The binder covered a mixed surface on the DUF7455 domain-containing protein from an Actinomycetes bacterium: a helical stretch, the strands beside it and the neighbouring loops. The binder was a nanobody, numbered here sequentially along its chain rather than by an antibody scheme. All structures and binding effects described were computed, and none was measured in a laboratory.

Target sequence: MASTHTPESVTPAAPQLDATDRCDSCGAQAYVRVRVQSGELFFCAHHAAAVRDALQPTALEWHDESDRLRTEHGA

Starting nanobody: QVQLQESGGGLVQPGGSLRLSCAASGLESSFNVMSWYRQAPGKERELVATTFTSKDIIQYADSVKGRFTISRDNAKNTVSLQMNSLKPEDTAVYYCNLIELGYYDSDEYWGQGTQVTVSS

The predicted pose of the binder on its target:
């Protein structure tokens, strides 16, 4: 049986980042997590964009939830 | 006004070593990302190594891992790149890059570059 589990269907896939995750540069809520061999960095959408070219090419993971700012803003 | 001054480039034999240095002056924020990039003739500029001030975070391109070591002196706002076991493919102009992370914005600065030539 190769069928997928029925998802809870109550919510979309839960965000991995929340208000307790803080930007390492400015302390605002982080929407991007960057995993590297030596650890993890967290950035707000603004500072993530500023550092993307310097970090993303060598990152082990670049997890970006900043779309939530556009879709969840005002709602 | 932020200024970056690179030094330490030169001509070296394959297997040799060089140490590059980049000193930043005029910084207004203690948060920054300093990186080394390189550009060989006819190729696009590529990231070599990166370090971030607020955490002990260091990253390398796969092509230089194990051969290059980035280090920084926060008191002098200086980053160094120790390049060992140099290969002809490492021949390039090496550029220091700094991204200064302000509370509301960010600014990016580039040095003028220093030539590294690895040749018999």
């Amino acid at each position: 049986m190769a069928s997928t589990h029925t998802p809870e269907s109550v919510t979309p896939a839960a965000p991995q980042l929340d208000a307790t995750d803080r930007c390492d540069s400015c302390g605002a809520q982080a929407y991007v997590r960057v995993r590297v061999q030596s650890g993890e960095l967290f950035f707000c959408a603004h500072h993530a964009a500023a550092v993307r070219d310097a970090l993303q090419p060598t990152a082990l993971e670049w997890h970006d939830e900043s779309d939530r700012l556009r879709t969840e803003h005002g709602a | 006004q932020v200024q970056l001054q690179e030094s330490g480039g030169g001509l070296v034999q394959p297997g040799g070593s060089l140490r590059l240095s980049c000193a930043a002056s005029g910084l207004e924020s203690s948060f920054n990302v300093m990186s080394w990039y390189r550009q060989a003739p006819g190729k696009e500029r590529e990231l070599v190594a990166t370090t971030f001030t607020s955490k002990d975070i260091i990253q390398y391109a796969d092509s230089v891992k194990g051969r290059f070591t980035i280090s920084r002196d926060n008191a002098k706002n200086t980053v160094s790149l120790q390049m060992n076991s140099l290969k002809p493919e490492d021949t390039a102009v090496y550029y220091c890059n700094l991204i200064e992370l302000g509370y509301y914005d960010s600014d990016e600065y580039w040095g003028q570059g220093t030539q590294v030539t690895v040749s018999s």

The starting design had no reliably predicted position on the target. Each round mutated the nanobody that was the running best and was compared against it.

## Round 1: CDR3

Y103M left the ranking essentially unchanged. The flexible methionine grazed target C26 and H47, but trading an aromatic ring for this light contact brought no gain, and the starting design remained the running best.

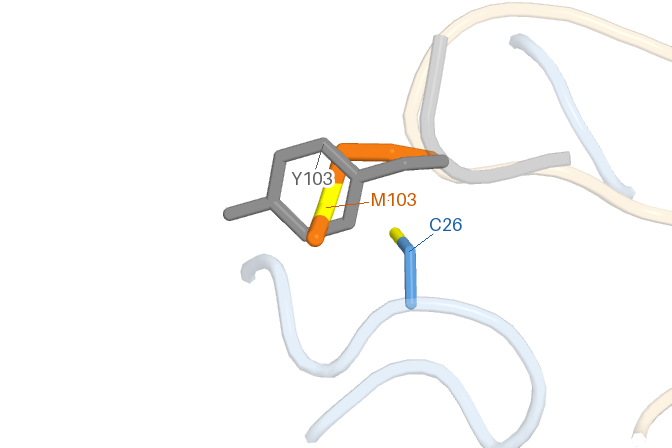
Y103M beside target C26, with the old side chain in gray, the new one in orange and target residues in blue. These views use one predicted model apiece and draw its polar contacts as dashes; the text counts only contacts that most of the models share.

## Round 2: CDR2 and CDR3

With Q59W and G102N, computed binding held level. Neither a large aromatic in CDR2 nor a polar amide in CDR3 gave the nanobody a definite placement, and both were dropped.

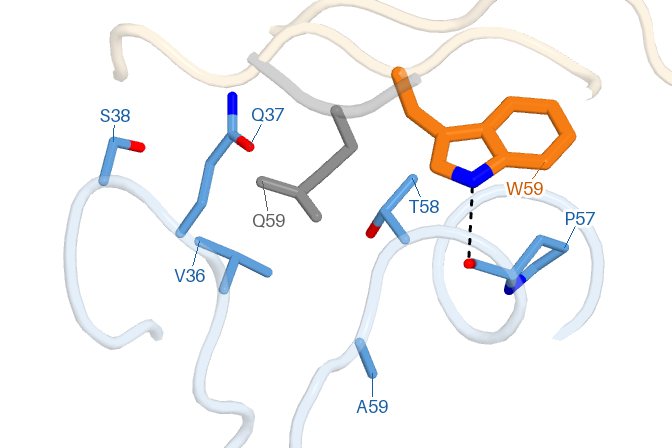
Q59W near target V36, Q37 and T58.

## Round 3: CDR3

Y103G and D105G ranked about even with the start. Removing a ring and a charge should have loosened the loop, but the binding mode stayed unresolved and the pair was not kept.

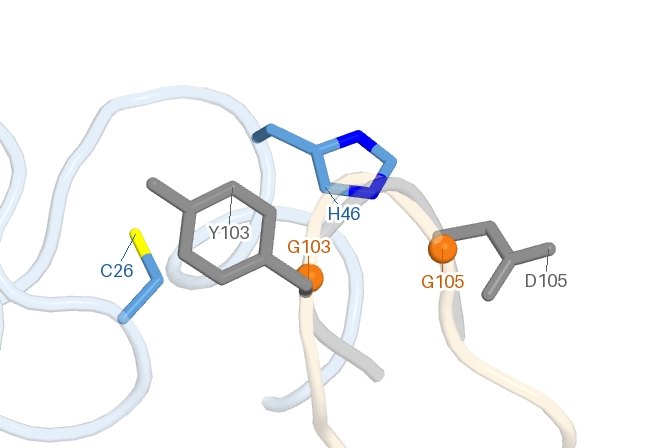
Y103G and D105G near target C26 and H46.

## Round 4: CDR2 and CDR3

K55L with I99L made no appreciable difference to computed binding. One removed a positive charge and the other moved a hydrophobic branch. No dependable interface emerged, and neither was retained.

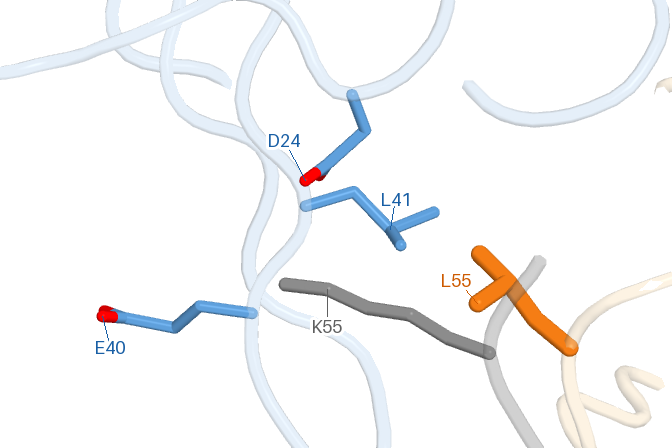
K55L near target D24, E40 and L41.

## Round 5: CDR3

S106D was predicted neither to stabilize nor to destabilize the complex. The serine gave way to a carboxylate, the placement remained uncertain, and the mutation was set aside.

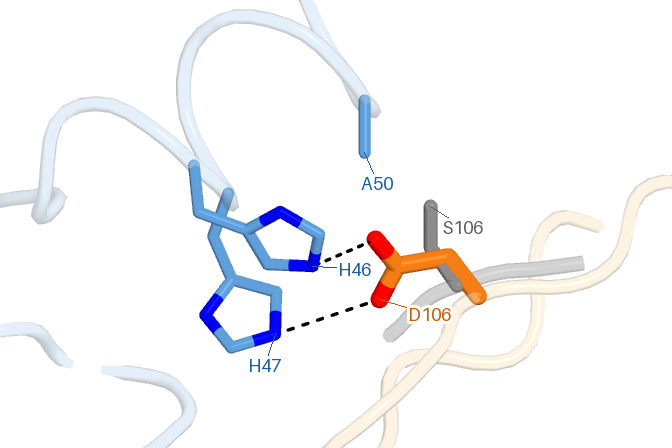
S106D near target H46, H47 and A50.

## Round 6: CDR2 and CDR3

I58H and I99R ranked alongside the start. Exchanging these isoleucines for polar side chains produced no trustworthy contacts, so the running best stayed as it was.

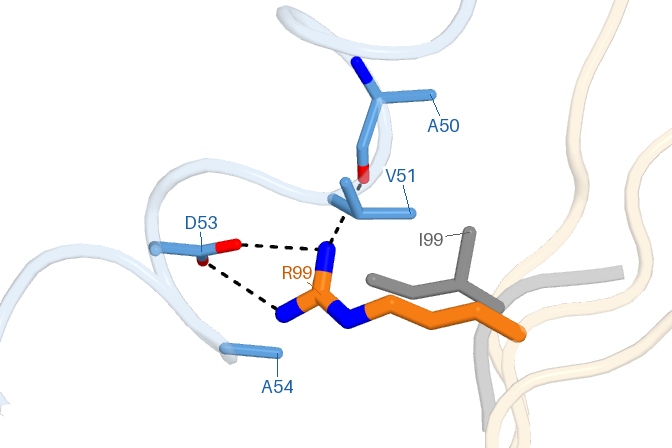
I99R near target A50, V51, D53 and A54.

## Round 7: CDR3

G102F and D105E raised computed binding, and the pair became the running best. The nanobody now had a defined position, with both F102 and E105 making backbone hydrogen bonds to target H47. Since these bonds involved the main chain, the benefit may have come from loop shape: replacing glycine restricts the conformations available. The round did not separate the two mutations.

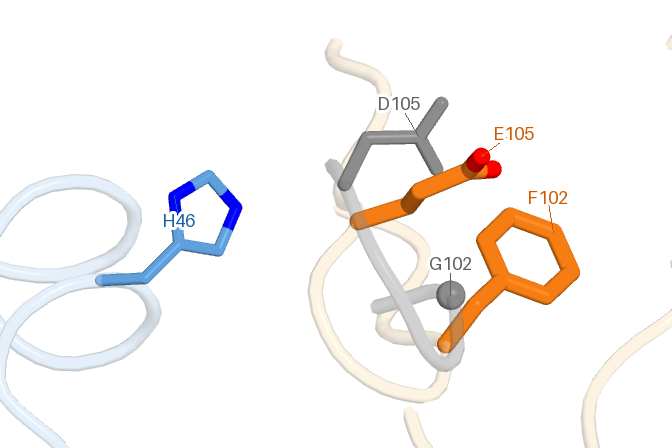
G102F and D105E near target H46.

## Round 8: CDR3

L101Y with S106G ranked far lower. Binder L101 had rested against target S25, H47 and V51, and binder S106 had hydrogen-bonded to target H46. The variant lost its defined placement and was discarded. Tyrosine may have been too large for the leucine's space, while glycine had no hydroxyl to offer.

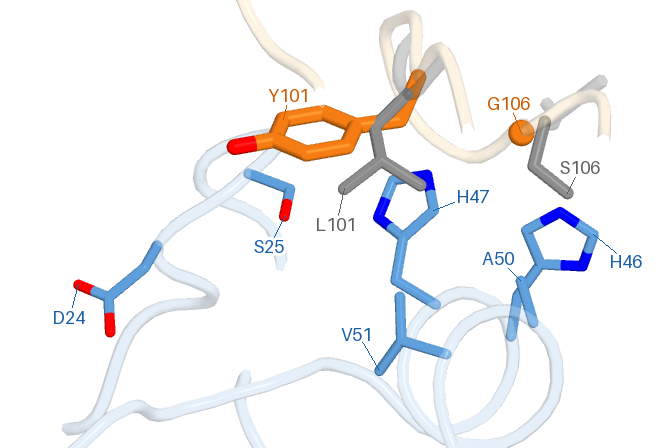
L101Y and S106G laid onto the earlier design's pose, near target S25, H46, H47 and V51.

## Round 9: CDR1 and CDR3

S35D and L101K were predicted to destabilize the complex severely and were rejected. Binder S35 had only brushed target A54, whereas L101 had sat among target S25, H47 and V51. Both mutations put charge beside nonpolar side chains, a plausible reason why no reliable binding mode survived.

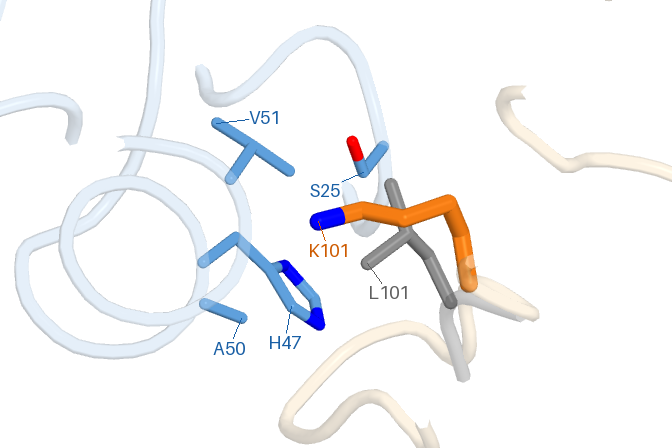
L101K laid onto the earlier design's pose, near target S25, H47 and V51.

## Round 10: CDR3

Computed binding fell sharply with L101I and Y103F. The leucine's contacts with target S25, H47 and V51 and the tyrosine's with target C26 gave way to an uncertain placement. Both discarded changes were conservative, suggesting that the leucine's exact shape, the tyrosine's hydroxyl, or both mattered.

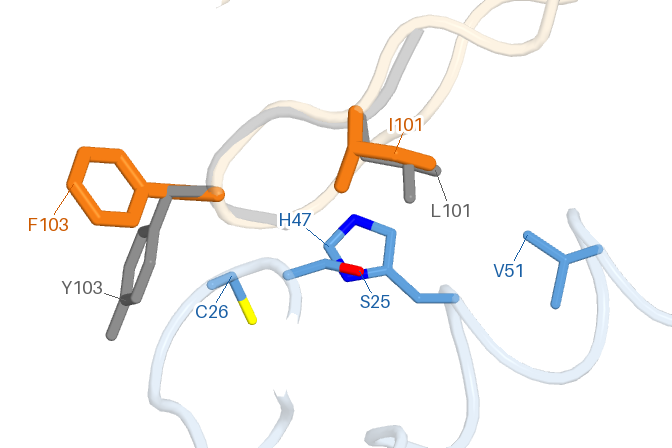
L101I and Y103F laid onto the earlier design's pose, near target S25, C26, H47 and V51.

## Round 11: CDR3

F102H and S106P ranked lower and were not carried forward. Binder F102 had made a backbone hydrogen bond to target H47, and S106 a hydrogen bond to target H46, but the variant could not be placed reliably. Proline lacks a hydroxyl and constrains the backbone, so it may have distorted the loop; the more polar ring at 102 could also have contributed.

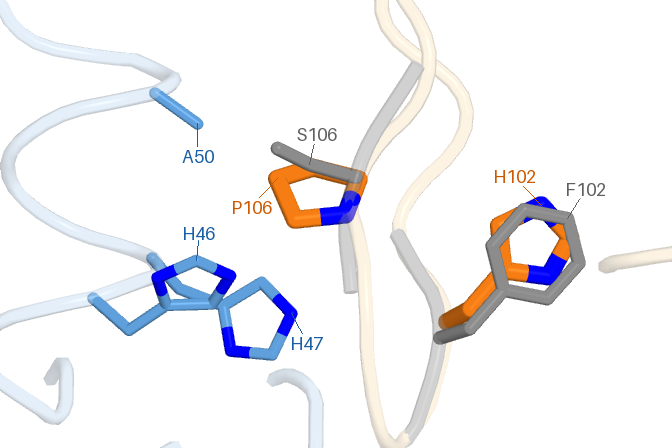
S106P and F102H near target H46, H47 and A50.

## Round 12: CDR3

Y104H with S106M sent computed binding far down, leaving the running best in place. Binder Y104 had lain lightly against target C26, H46 and H47. Methionine could not reproduce the serine's hydrogen bond to target H46, and histidine offered a smaller ring. Either might explain why the binding mode became unclear.

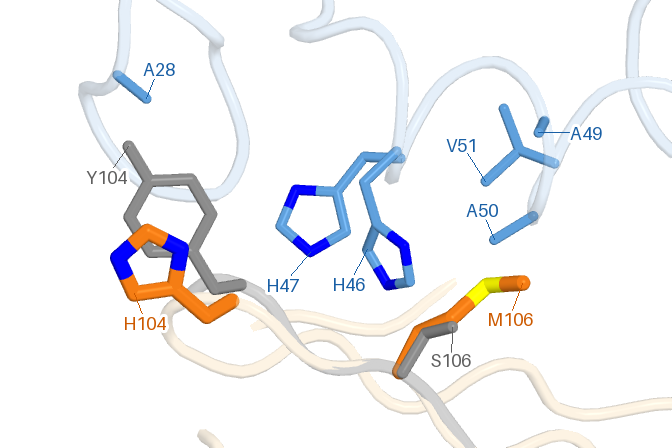
Y104H and S106M laid onto the earlier design's pose, near target H46, H47 and A50.

## Round 13: CDR2 and CDR3

I57G and E105K were predicted to destabilize the complex and were dropped. Binder I57 had covered target V36, S38 and L41, which glycine had no side chain to do. Lysine reversed the charge at a position whose backbone had bonded to target H47. The placement became doubtful, possibly through both effects.

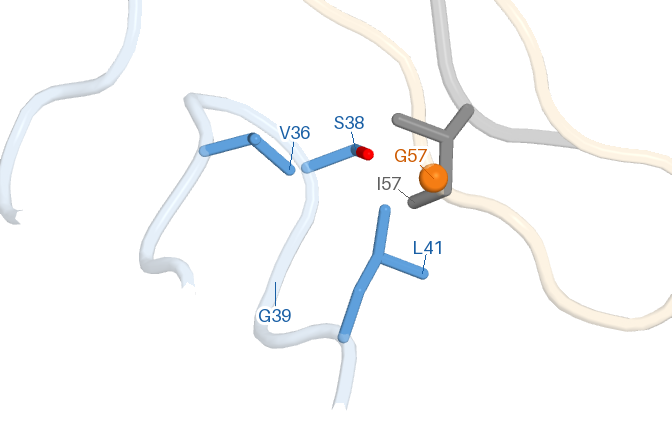
I57G near target V36, S38 and L41.

## Round 14: CDR2

F52V ranked far higher and became the running best. The phenylalanine had pressed against target L41, F43 and L55, while valine only skimmed L41 and L55. Binder I57 lost its contact with target S38, but F31 in CDR1 gained contacts with target D24 and F43. The bulky ring had probably crowded this patch, and shrinking it seemed to let CDR1 settle in.

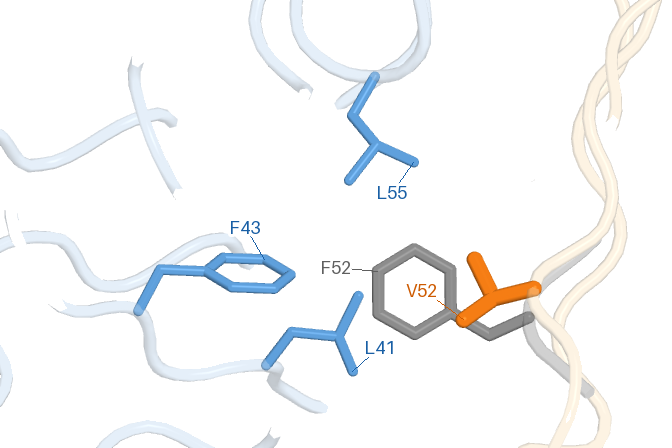
F52V near target L41, F43 and L55.

## Round 15: CDR2 and CDR3

Computed binding went up with I57V and E105D, and both were kept. Valine preserved the contacts with target V36 and L41, and the restored starting aspartate preserved the backbone bond to target H47. Binder Q59 gained hydrogen bonds to the backbone of target Q37 and T58. A smaller residue at 57 may have let CDR2 approach more closely, though neither mutation was tested alone.

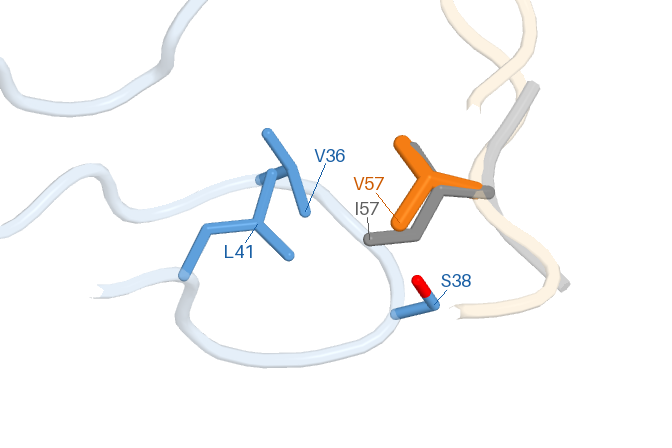
I57V near target V36, S38 and L41.

## Round 16: CDR2 and CDR3

D56Y and L101W ranked much lower and were abandoned. Binder D56 had made only glancing contact with target S38, while L101 had again nestled against target S25, H47 and V51. No dependable placement remained. Tryptophan probably fitted the leucine's site poorly, although the added tyrosine could have shared the blame.

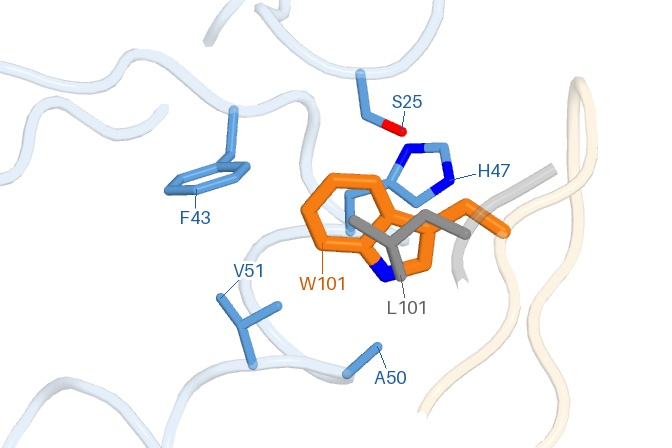
L101W near target S25, F43, H47 and V51.

## Round 17: CDR2 and CDR3

Q59S with S106R lowered computed binding. Serine still touched target V36 and bonded to the backbone of target T58, adding another bond to that residue, but lost the bond to target Q37. Arginine replaced faint contacts with target H46 and A50 by lying against A50 and bonding to its backbone.

Elsewhere, binder L47, V52 and I58 gained contacts with target T58, L41 and S38, respectively. However, binder I99 left target V51, and D105 lost its backbone bond to target H47. These losses apparently outweighed the gains, and the pair was not kept.

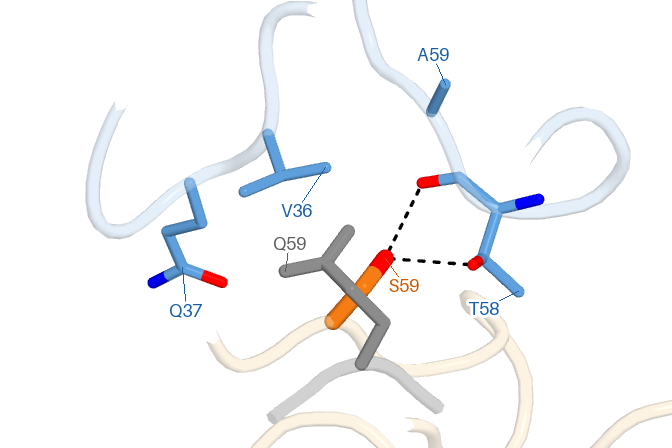
Q59S near target V36, Q37 and T58.

## Round 18: CDR2 and CDR3

V52T and L101Y were predicted to destabilize the complex greatly and were discarded. Threonine introduced a hydroxyl where valine had skimmed the nonpolar target L41 and L55. Tyrosine again replaced the leucine lying against target S25, H47 and V51. As in round 8, the placement became unreliable, casting suspicion on the mutation they shared.

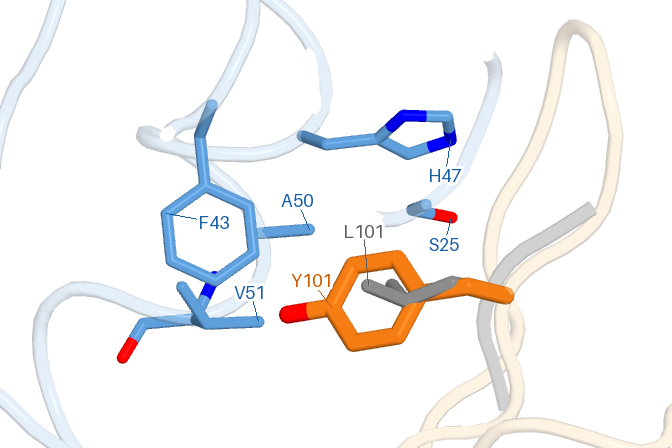
L101Y laid onto the earlier design's pose, near target S25, F43, H47 and V51.

## Round 19: CDR2 and CDR3

S54P and Y103M ranked higher, making a new running best. Binder position 54 had no persistent target contact before or after, and methionine exchanged the tyrosine's firmer contact with target C26 for light ones with C26 and H47. The contacts did not explain the gain. Proline may have stiffened CDR2; Y103M had been neutral in round 1, but in a different background.

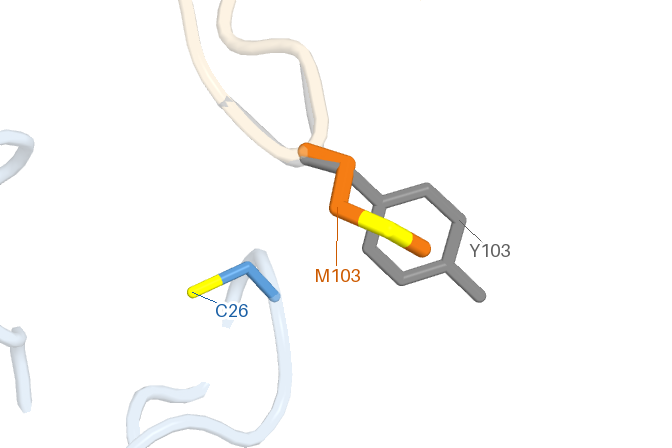
Y103M beside target C26.

## The overall best

The round 19 design was the overall best, carrying F52V, S54P, I57V, G102F and Y103M. It ranked far higher than the start, and its interface was predicted with confidence.

Final nanobody: QVQLQESGGGLVQPGGSLRLSCAASGLESSFNVMSWYRQAPGKERELVATTVTPKDVIQYADSVKGRFTISRDNAKNTVSLQMNSLKPEDTAVYYCNLIELFMYDSDEYWGQGTQVTVSS

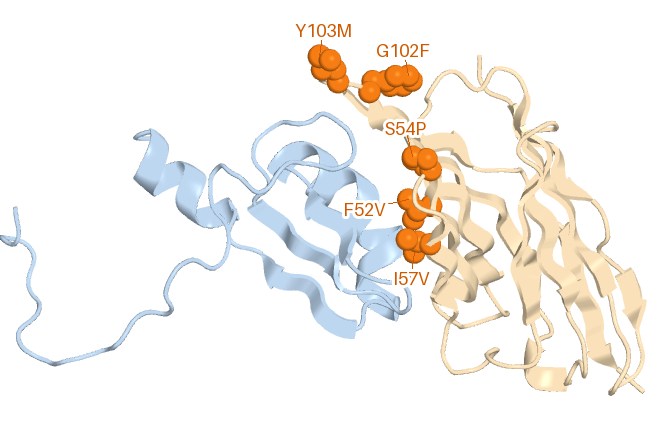
The final complex, with the target in pale blue, the binder in pale orange and side chains that differ from the start as orange spheres.

## What the predictions favored

At the target's helical stretch, the predictions favored a CDR3 with hydrophobic I99 against target V51, L101 against target S25, H47 and V51, and backbone bonds from F102 and D105 to target H47. The framework extended this contact: binder Y37 bonded to the backbone of target D53, and binder L47 lay against target A54 and P57. From CDR2, T50 bonded to the backbone of target A54.

Over the strands and loops, they favored compact hydrophobic residues at binder 52 and 57, leaving room for aromatic F31 against target D24, S25 and F43. Binder K55 supplied a positive charge for a salt bridge with target D24, and Q59 a long polar side chain reaching the backbone of target Q37 and T58.

The clearest thing to avoid was a bulky ring at binder 52. Every replacement of L101 ranked far lower, and glycine at 57 and replacements of S106 in an established interface also fared badly. Each of those came with a second mutation, so their individual costs remained inferences.